The target, a sulfurtransferase from Thiotrichales: MDNYNIDSEGFLLDFDSWDIKFCEHIADQEGILLSDKHFIIINFLREYYKKNHKSPAIRELVKSLKDKYGNEIGNSLFLQILFPVSPAVQAAKLAGLPKPKKCI

The starting binder, a nanobody of 122 residues: ELQLVESGGGLVQAGGSLTVSCAASGRTFSKYDMAWSRQAPGKERELVAGIFVSGGPFYADTVKGRFTISRDNAKNTLYLQMNSLKPEDTAMYYCAASEYDEGDDDDSRYYWGQGTQVTVSG

Here is the predicted structure of the unmutated complex.
């Protein structure tokens, strides 16, 4: 944790400084036991950010996952099981993305 | 407030069939995405089937062809018909519902029932 540039809410400020140690540290803070299913979402989000330069809110995250993986993964209940407090926000934090912005 | 109560679990022989039900109360049932999940001892909770407001059902590969999800909006009830049951299907089965709230990130509301136990003896 001390070797990473993070904001006051714990979000990584330098996307390229992300690694598995950062991800594991945030997961421990959030009370999340990382699994292969978590990394499906985390890896998806890192590629999403490379392309779109933003963190998706929950609706766009679900739609984008559904488009790529279908309804089993692309749904909010799947995400809530993995990220129980705030799915899009927790997933972005673990993936080293900025906090998703509120829609209008 | 949406409330979910599962029923219909029990002990069944391998190869048998069982239907579990989830009664919903408190709100209009038809506007929620609904799913069944299960959790066996020492295992992670997994979604096994879902049925969405705007889409058709999905099934996990491990239950596809054996399980059928359906809902009756008039009765506010979600069903899971389980056929060709295997000992590996032994788990606590949970009903789940999701609602999206407009305008805020992660403001979807999530509802889970208390579960109903399904035990498949070989």
């Amino acid at each position: 944790m001390d070797n990473y540039n993070i904001d006051s809410e714990g979000f990584l400020l330098d996307f390229d400084s992300w690694d598995i140690k950062f991800c594991e540290h945030i997961a421990d803070q959030e009370g999340i036991l990382l699994s292969d299913k978590h990394f499906i979402i985390i890896n998806f989000l890192r590629e999403y950010y490379k392309k779109n330069h933003k963190s998706p809110a929950i609706r766009e995250l679900v739609k984008s996952l559904k488009d790529k993986y279908g309804n089993e993964i692309g749904n909010s209940l799947f995400l809530q099981i993995l990220f129980p407090v705030s799915p899009a926000v927790q997933a972005a934090k673990l993936a080293g993305l900025p906090k998703p912005k509120k829609c209008i | 407030e949406l409330q979910l109560v599962e029923s219909g679990g029990g002990l069944v022989q391998a190869g048998g069939s069982l239907t579990v039900s989830c009664a919903a109360s408190g709100r209009t049932f038809s506007k929620y995405d609904m799913a069944w999940s299960r959790q066996a001892p020492g295992k992670e909770r997994e979604l096994v089937a879902g049925i969405f407001v705007s889409g058709g059902p999905f099934y996990a590969d491990t239950v596809k062809g054996r399980f059928t999800i359906s809902r009756d909006n008039a009765k506010n009830t979600l069903y899971l018909q389980m056929n060709s049951l295997k000992p590996e299907d032994t788990a606590m089965y949970y009903c789940a519902a999701s609602e999206y709230d407009e305008g805020d990130d992660d403001d979807s509301r999530y509802y889970w029932g208390q579960g109903t136990q399904v035990t498949v003896s070989g």

The site centered on a helical patch of the target formed by Ser76, Leu77, Phe78, Gln80 and Ile81, with each chain numbered sequentially. Nanobody framework residues Arg45, Leu47 and Trp112 covered it, together with Ala96, Ser98, Tyr100 and Tyr110 of the third binding loop, CDR3. That loop also reached target Ile58, Arg59 and Pro87, while Phe52 and Phe58 of CDR2 lay against target Asn71. All structures and binding effects described here were computed, and experiments might show something different.

Each step altered the template, meaning the best nanobody so far. The first put glutamate in place of Ala96 and threonine in place of Ser98, and the predicted effect was negative. Both original residues had rested against target Leu77, with the serine also hydrogen-bonded to target Ser76. The variant could not be placed reliably, perhaps because a carboxylate is costly to bury beside leucine.

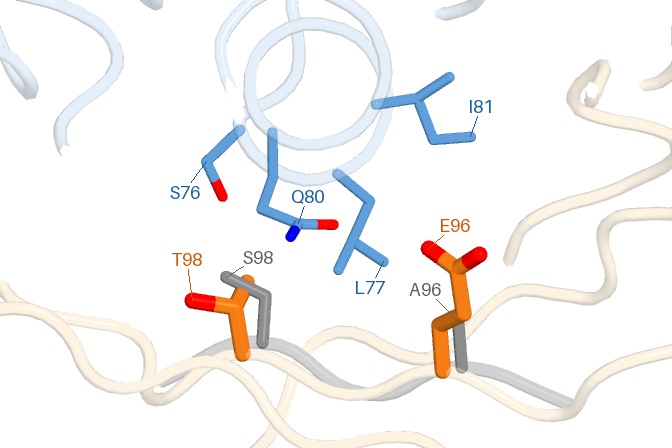
Threonine in place of Ser98 and glutamate in place of Ala96, with old side chains gray, new ones orange, and target Ser76, Leu77, Gln80 and Ile81 blue. These views use one predicted model apiece and draw its polar contacts as dashes; the text counts only contacts that most of the models share.

With leucine in place of Ser98 and threonine in place of both Tyr100 and Tyr110, the modelled interaction got weaker. The nanobody shifted, losing its hydrogen bonds to target Ser76 and the tyrosines' packing against target Ile58, Val62 and Pro87. Threonine was probably too short to cover the same surface.

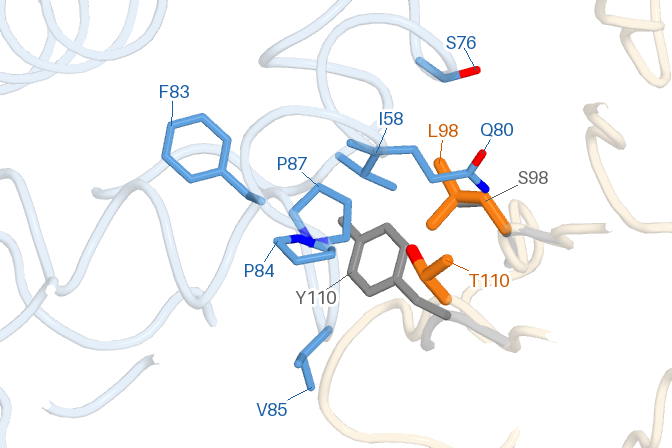
Threonine in place of Tyr110 and leucine in place of Ser98 near target Ser76, Gln80 and Val85, with the old binder overlaid on the new pose.

Glycine in place of Ser98, aspartate in place of Gly103 and proline in place of Asp105 had a negative predicted effect. Lacking a side chain, Gly98 gave up the hydrogen bond to target Ser76 and only grazed target Leu77. Neither of the other new residues made a firm contact in return.

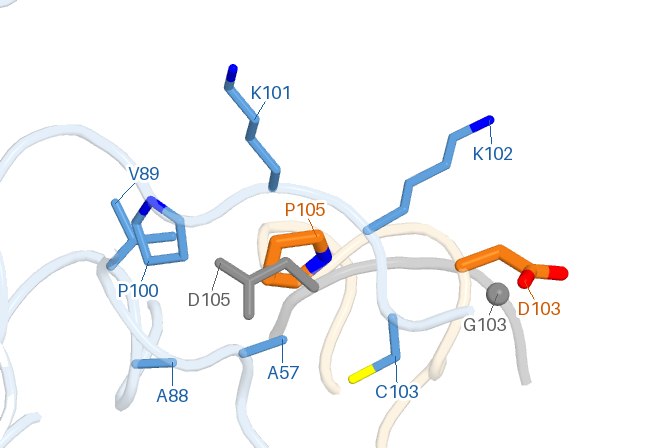
Proline in place of Asp105 and aspartate in place of Gly103, with target Ala57, Val89 and Lys102.

The next step put phenylalanine in place of Ala96 and tyrosine in place of Asp106, which weakened the modelled interaction. Both rings found partners: Phe96 met target Leu77, Gln80 and Ile81, and Tyr106 reached target Pro100 through Lys102. However, the aspartate's hydrogen bonds to the target backbone disappeared, as did the bond from nanobody Trp112 to target Gln80. The added packing apparently did not repay those losses.

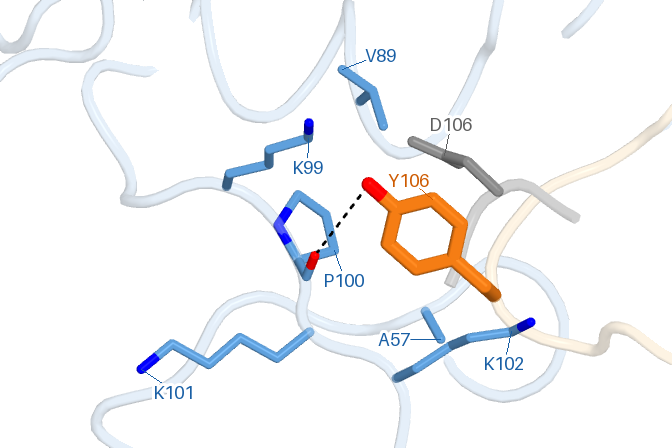
Tyrosine in place of Asp106 near target Val89, Pro100 and Lys102, with the old binder overlaid on the new pose.

For arginine in place of Ser98 and phenylalanine in place of Asp101, the predicted effect was strongly negative. No dependable arrangement of the complex emerged. Asp101 had only brushed target Arg59, so the likelier difficulty was a long, charged side chain where a small serine had met target Ser76 and Leu77.

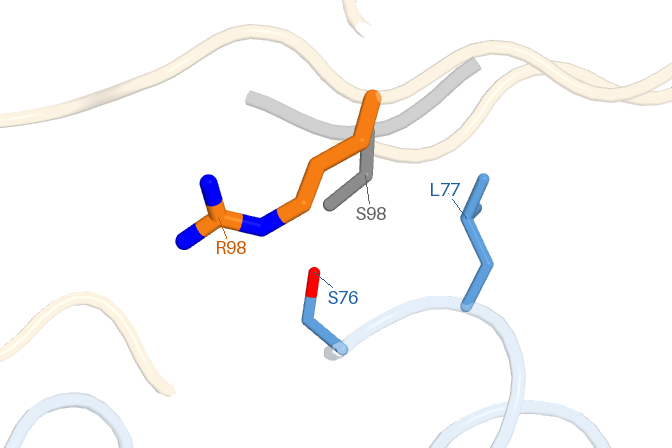
Arginine in place of Ser98, with target Ser76 and Leu77.

Serine in place of Gly56, leucine in place of Gly103 and lysine in place of Tyr110 made the modelled interaction weaker. The nanobody adopted a different pose, in which Ser56 and Leu103 remained peripheral. Lys110 held no lasting contact, suggesting that a flexible chain could not replace a ring spanning target Ser76, Gln80 and Pro87.

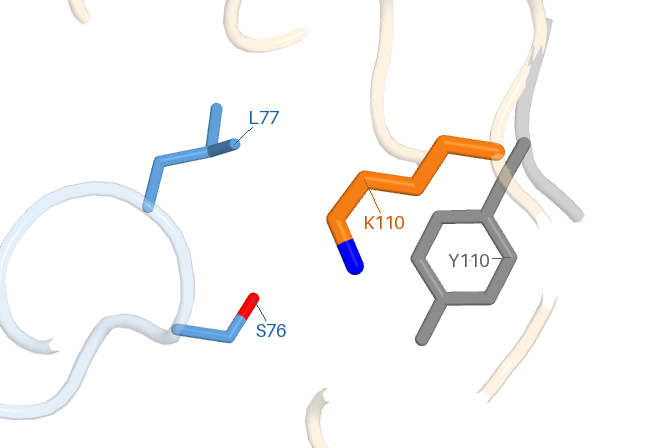
Lysine in place of Tyr110, with target Ser76 and Leu77 and the old binder overlaid on the new pose.

Tyrosine in place of Ala96, aspartate in place of Glu102 and serine in place of Tyr110 followed, with a negative predicted effect. The variant's position was uncertain. Crowding at target Leu77, a shorter reach toward target Arg59 and removal of the ring beside target Pro87 could each have contributed.

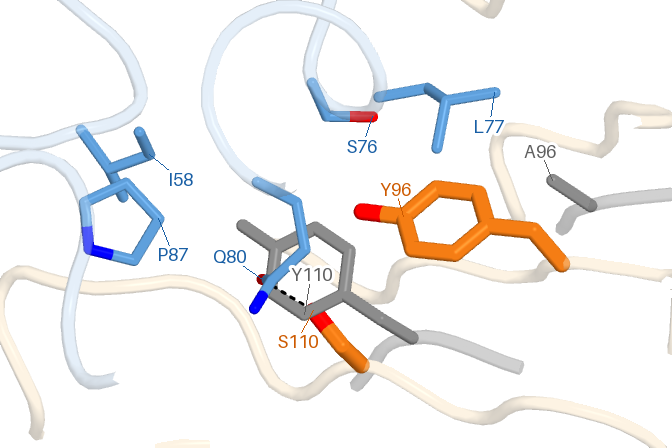
Serine in place of Tyr110 and tyrosine in place of Ala96, with target Leu77, Gln80 and Pro87.

Isoleucine in place of Gly56, with proline in place of both Glu102 and Asp105, left the modelled interaction essentially unchanged. Pro105 settled against target Ala57, Val89 and Pro100 through Lys102, and formed a backbone hydrogen bond with target Ile58. Position 102 meanwhile let go of target Arg59, so gains and losses may have cancelled. The starting design remained the template.

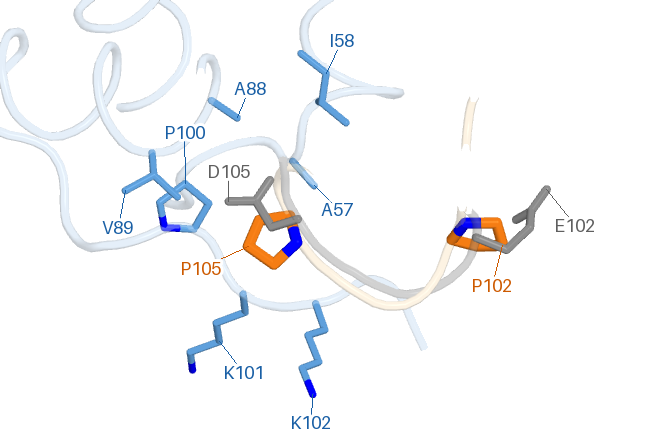
Proline in place of both Asp105 and Glu102, with target Ala57, Ile58, Val89 and Lys102.

When phenylalanine stood in place of both Met34 and Asp106, and tyrosine in place of Ser98, the modelled interaction got much weaker. Without a trustworthy pose, the cause could only be inferred. Tyrosine may have crowded target Leu77, and a phenylalanine side chain could not reproduce aspartate's hydrogen bonding near target Ala88 and Val89.

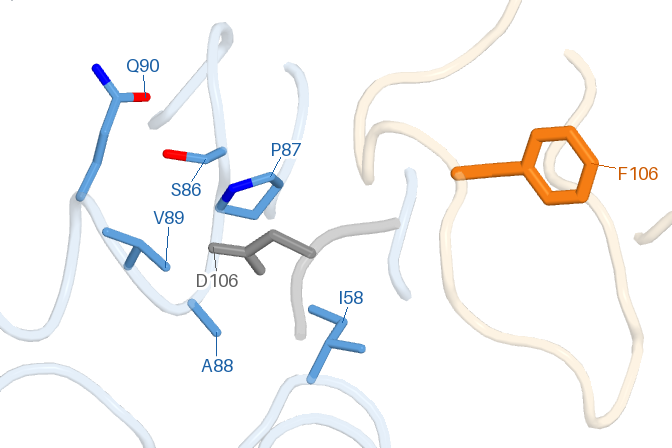
Phenylalanine in place of Asp106 near target Ser86 through Gln90, with the variant overlaid on the earlier pose.

Tryptophan in place of Ala96, isoleucine in place of Tyr100 and aspartate in place of Glu102 had a large negative predicted effect. The complex was again poorly defined. This combination added bulk beside target Leu77 while removing the ring that had covered target Ile58 and Val62, and either change might have spoiled the fit.

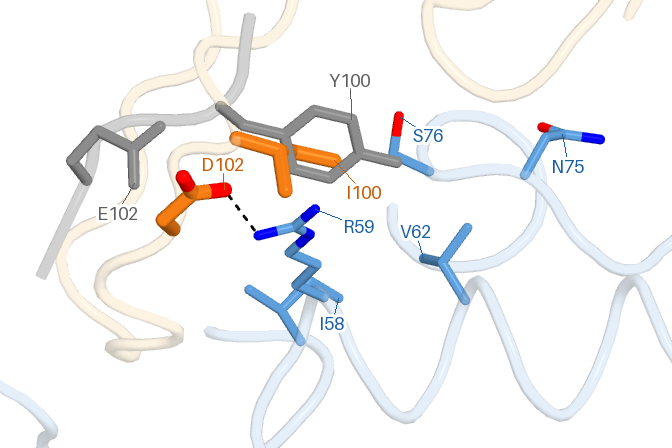
Isoleucine in place of Tyr100 and aspartate in place of Glu102, with target Ile58, Arg59 and Val62.

With isoleucine in place of Ala96 and valine in place of Ala97, the predicted effect was negative. Position 96 exchanged its contact with target Leu77 for one with target Ile81, while position 97 stayed marginal. Even beside hydrophobic partners, larger branched side chains seemed to fit less well than alanine.

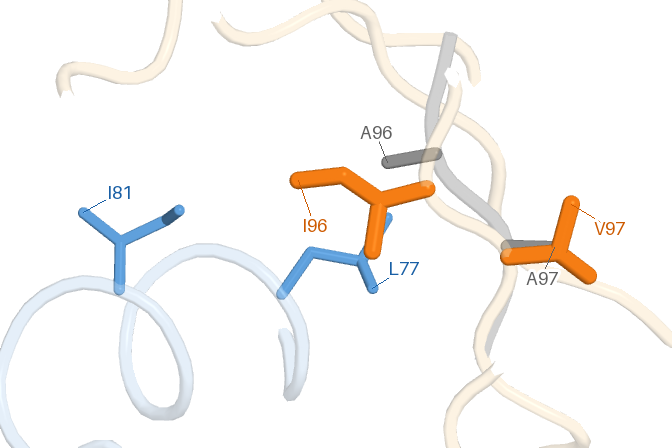
Isoleucine in place of Ala96 and valine in place of Ala97, with target Leu77 and Ile81.

Proline in place of Asp105 and valine in place of Ser108 made the modelled interaction stronger. Both original residues had made only glancing contacts. Now Pro105 lay against target Arg59 and hydrogen-bonded to it through the nanobody backbone, while Val108 offered a nonpolar surface to target Ile58 and Ser76. The same proline had appeared earlier without a net gain, so the valine or the pairing probably mattered. Both entered the template.

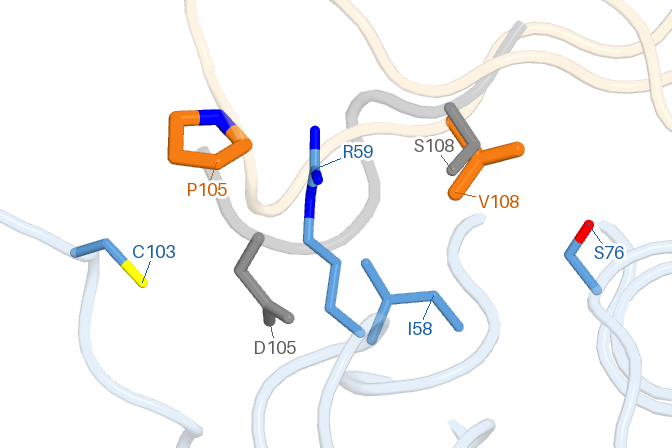
Proline in place of Asp105 and valine in place of Ser108 near target Ile58, Arg59 and Ser76, with the old binder overlaid on the new pose.

The next step placed threonine in place of Gly56, alanine in place of Ser98 and phenylalanine in place of Tyr100, and its predicted effect was positive. Ala98 stayed against target Leu77 without bonding to target Ser76, suggesting that fit mattered more than the hydroxyl. Tyr100 had by now come to rest on target Arg59, and Phe100 added hydrophobic contact with target Ile58. Thr56 only skimmed target Asn71, although nearby Phe52 and Phe58 gained contacts with target Lys66 and Asn75, respectively. All three substitutions were carried forward, their separate contributions unknown.

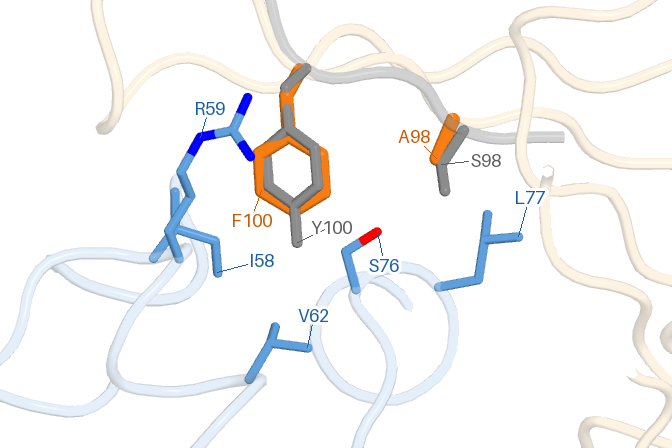
Phenylalanine in place of Tyr100 and alanine in place of Ser98, with target Ile58, Arg59, Ser76 and Leu77.

With phenylalanine in place of Tyr32, proline in place of Val53 and leucine in place of Glu99, the modelled interaction got stronger. None of these positions touched the target steadily before or after, so their own contacts did not explain the gain. Elsewhere, nanobody Asp104 formed a salt bridge with target Lys102, and nanobody Phe52 left target Lys66, possibly reflecting altered loop shapes. This variant became the template.

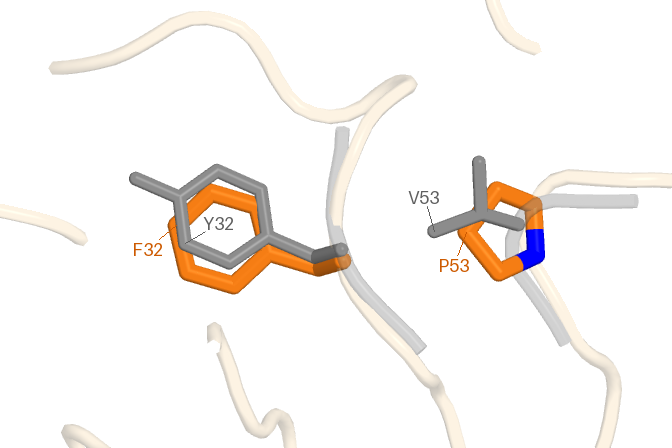
Phenylalanine in place of Tyr32 and proline in place of Val53, with no target residue near enough to show.

Glutamate in place of Asp104, isoleucine in place of Asp106 and arginine in place of Tyr110 had a strongly negative predicted effect. Although it kept the charge, Glu104 lost the salt bridge to target Lys102. Ile106 lacked the hydrogen bond that aspartate had by then made to the backbone of target Cys103. Arg110 bonded to the backbone of target Pro84 but abandoned target Ser76, Leu77 and Pro87. Several anchors thus seemed to fail together.

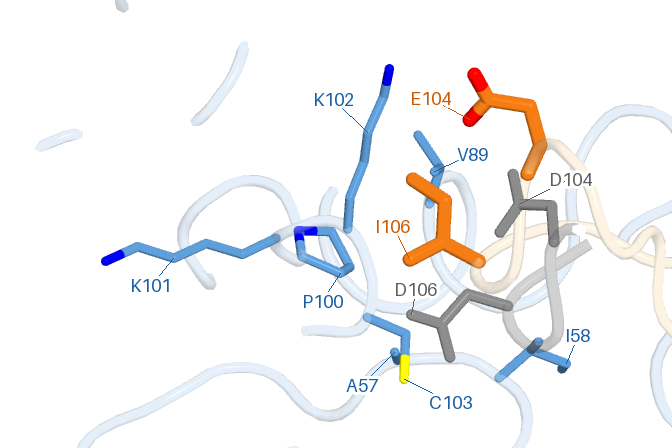
Isoleucine in place of Asp106 and glutamate in place of Asp104, with target Ala57, Lys102 and Cys103.

Lysine in place of both Asp33 and Pro105, with threonine in place of Asp101, greatly weakened the modelled interaction. No reliable placement was found. Positions 101 and 105 had lain near target Arg59, so removing an acid and adding a base there may have caused repulsion, besides sacrificing the proline's packing.

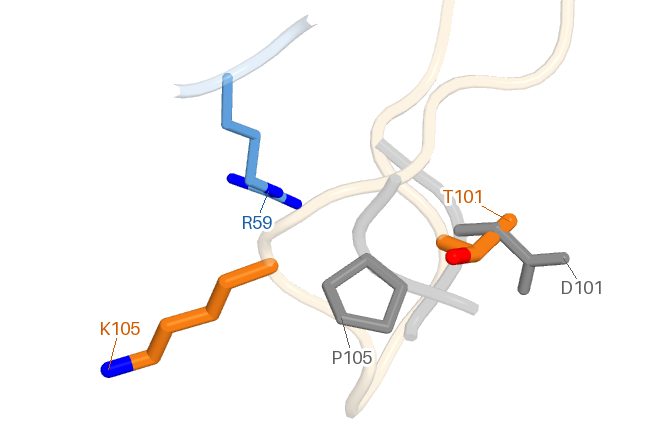
Lysine in place of Pro105 and threonine in place of Asp101, with target Arg59.

For isoleucine in place of Ala98, threonine in place of Phe100 and tyrosine in place of Asp104, the predicted effect was sharply negative. The new contacts could not be established. Plausible costs included crowding at target Leu77, loss of the ring on target Ile58 and Arg59, and loss of the charge paired with target Lys102.

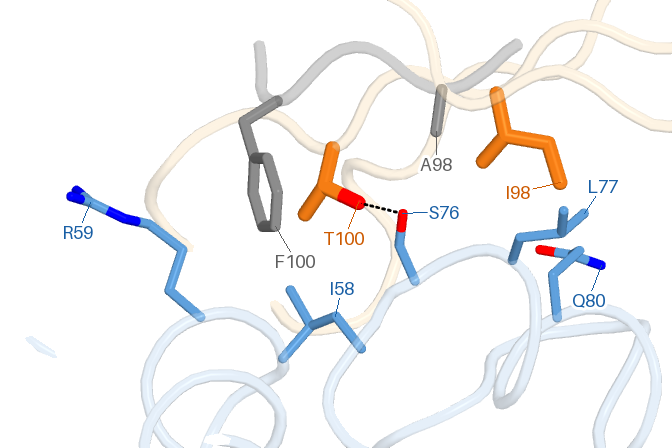
Threonine in place of Phe100 and isoleucine in place of Ala98, with target Ile58, Arg59 and Leu77.

Another step put tyrosine in place of Phe52, glutamate in place of Asp101 and histidine in place of Tyr110, and the modelled interaction got weaker. Tyr52 gained a hydrogen bond to target Asn71 but left target Asn75, while Glu101 stayed peripheral. His110 added hydrogen bonding to target Ser76 but no longer reached target Pro87. The new polar contacts, which had to compete with water, perhaps could not offset the lost packing.

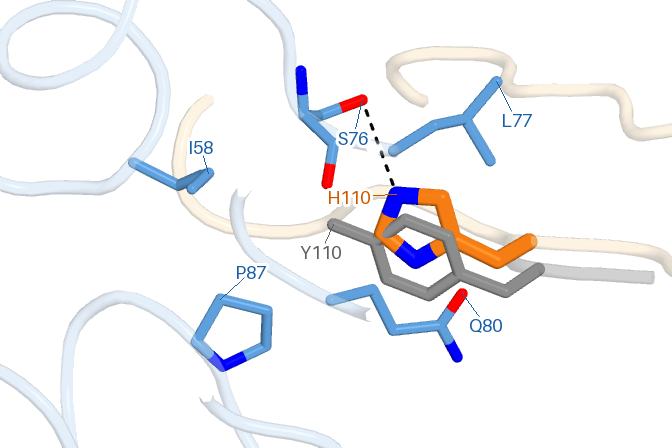
Histidine in place of Tyr110, with target Ser76, Leu77, Gln80 and Pro87.

The best design therefore carried Phe32, Pro53, Thr56, Ala98, Leu99, Phe100, Pro105 and Val108. Its modelled interaction was much stronger than that of the starting nanobody, and its interface was predicted with confidence.

Its sequence was: ELQLVESGGGLVQAGGSLTVSCAASGRTFSKFDMAWSRQAPGKERELVAGIFPSGTPFYADTVKGRFTISRDNAKNTLYLQMNSLKPEDTAMYYCAAALFDEGDPDDVRYYWGQGTQVTVSG

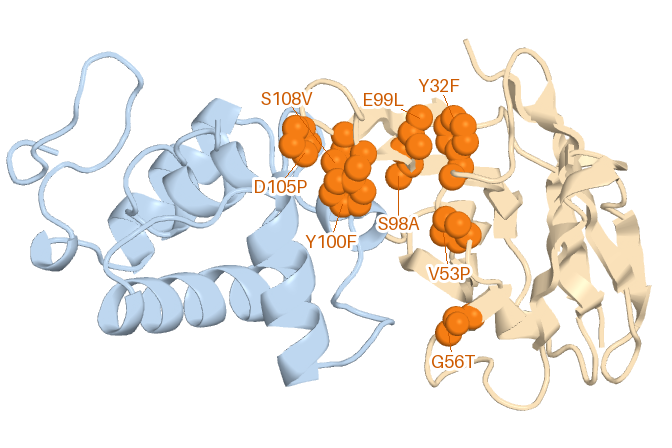
The whole final complex, with the target pale blue, the binder pale orange and the side chains that differ from the start as orange spheres.

Because substitutions always came in groups, preferences at single positions remained inferences. The predictions favored alanine at nanobody positions 96 and 98, against target Leu77, surrounded by aromatic rings: Phe100 on target Ile58 and Arg59, Tyr110 across target Ser76, Gln80 and Pro87, and Phe52 and Phe58 on target Asn71 and Asn75. Framework Arg45, Leu47 and Trp112, which were never varied, covered target Ile81.

Within CDR3, the predictions also favored Pro105 and Val108 together beside target Arg59 and Ile58, with aspartates at 104 and 106 to engage target Lys102 and the neighboring backbone. They disfavored combinations that enlarged nanobody position 96 or 98, reduced 98 to glycine, removed the ring at 100, replaced Tyr110 or either aspartate, or brought positive charge toward target Arg59.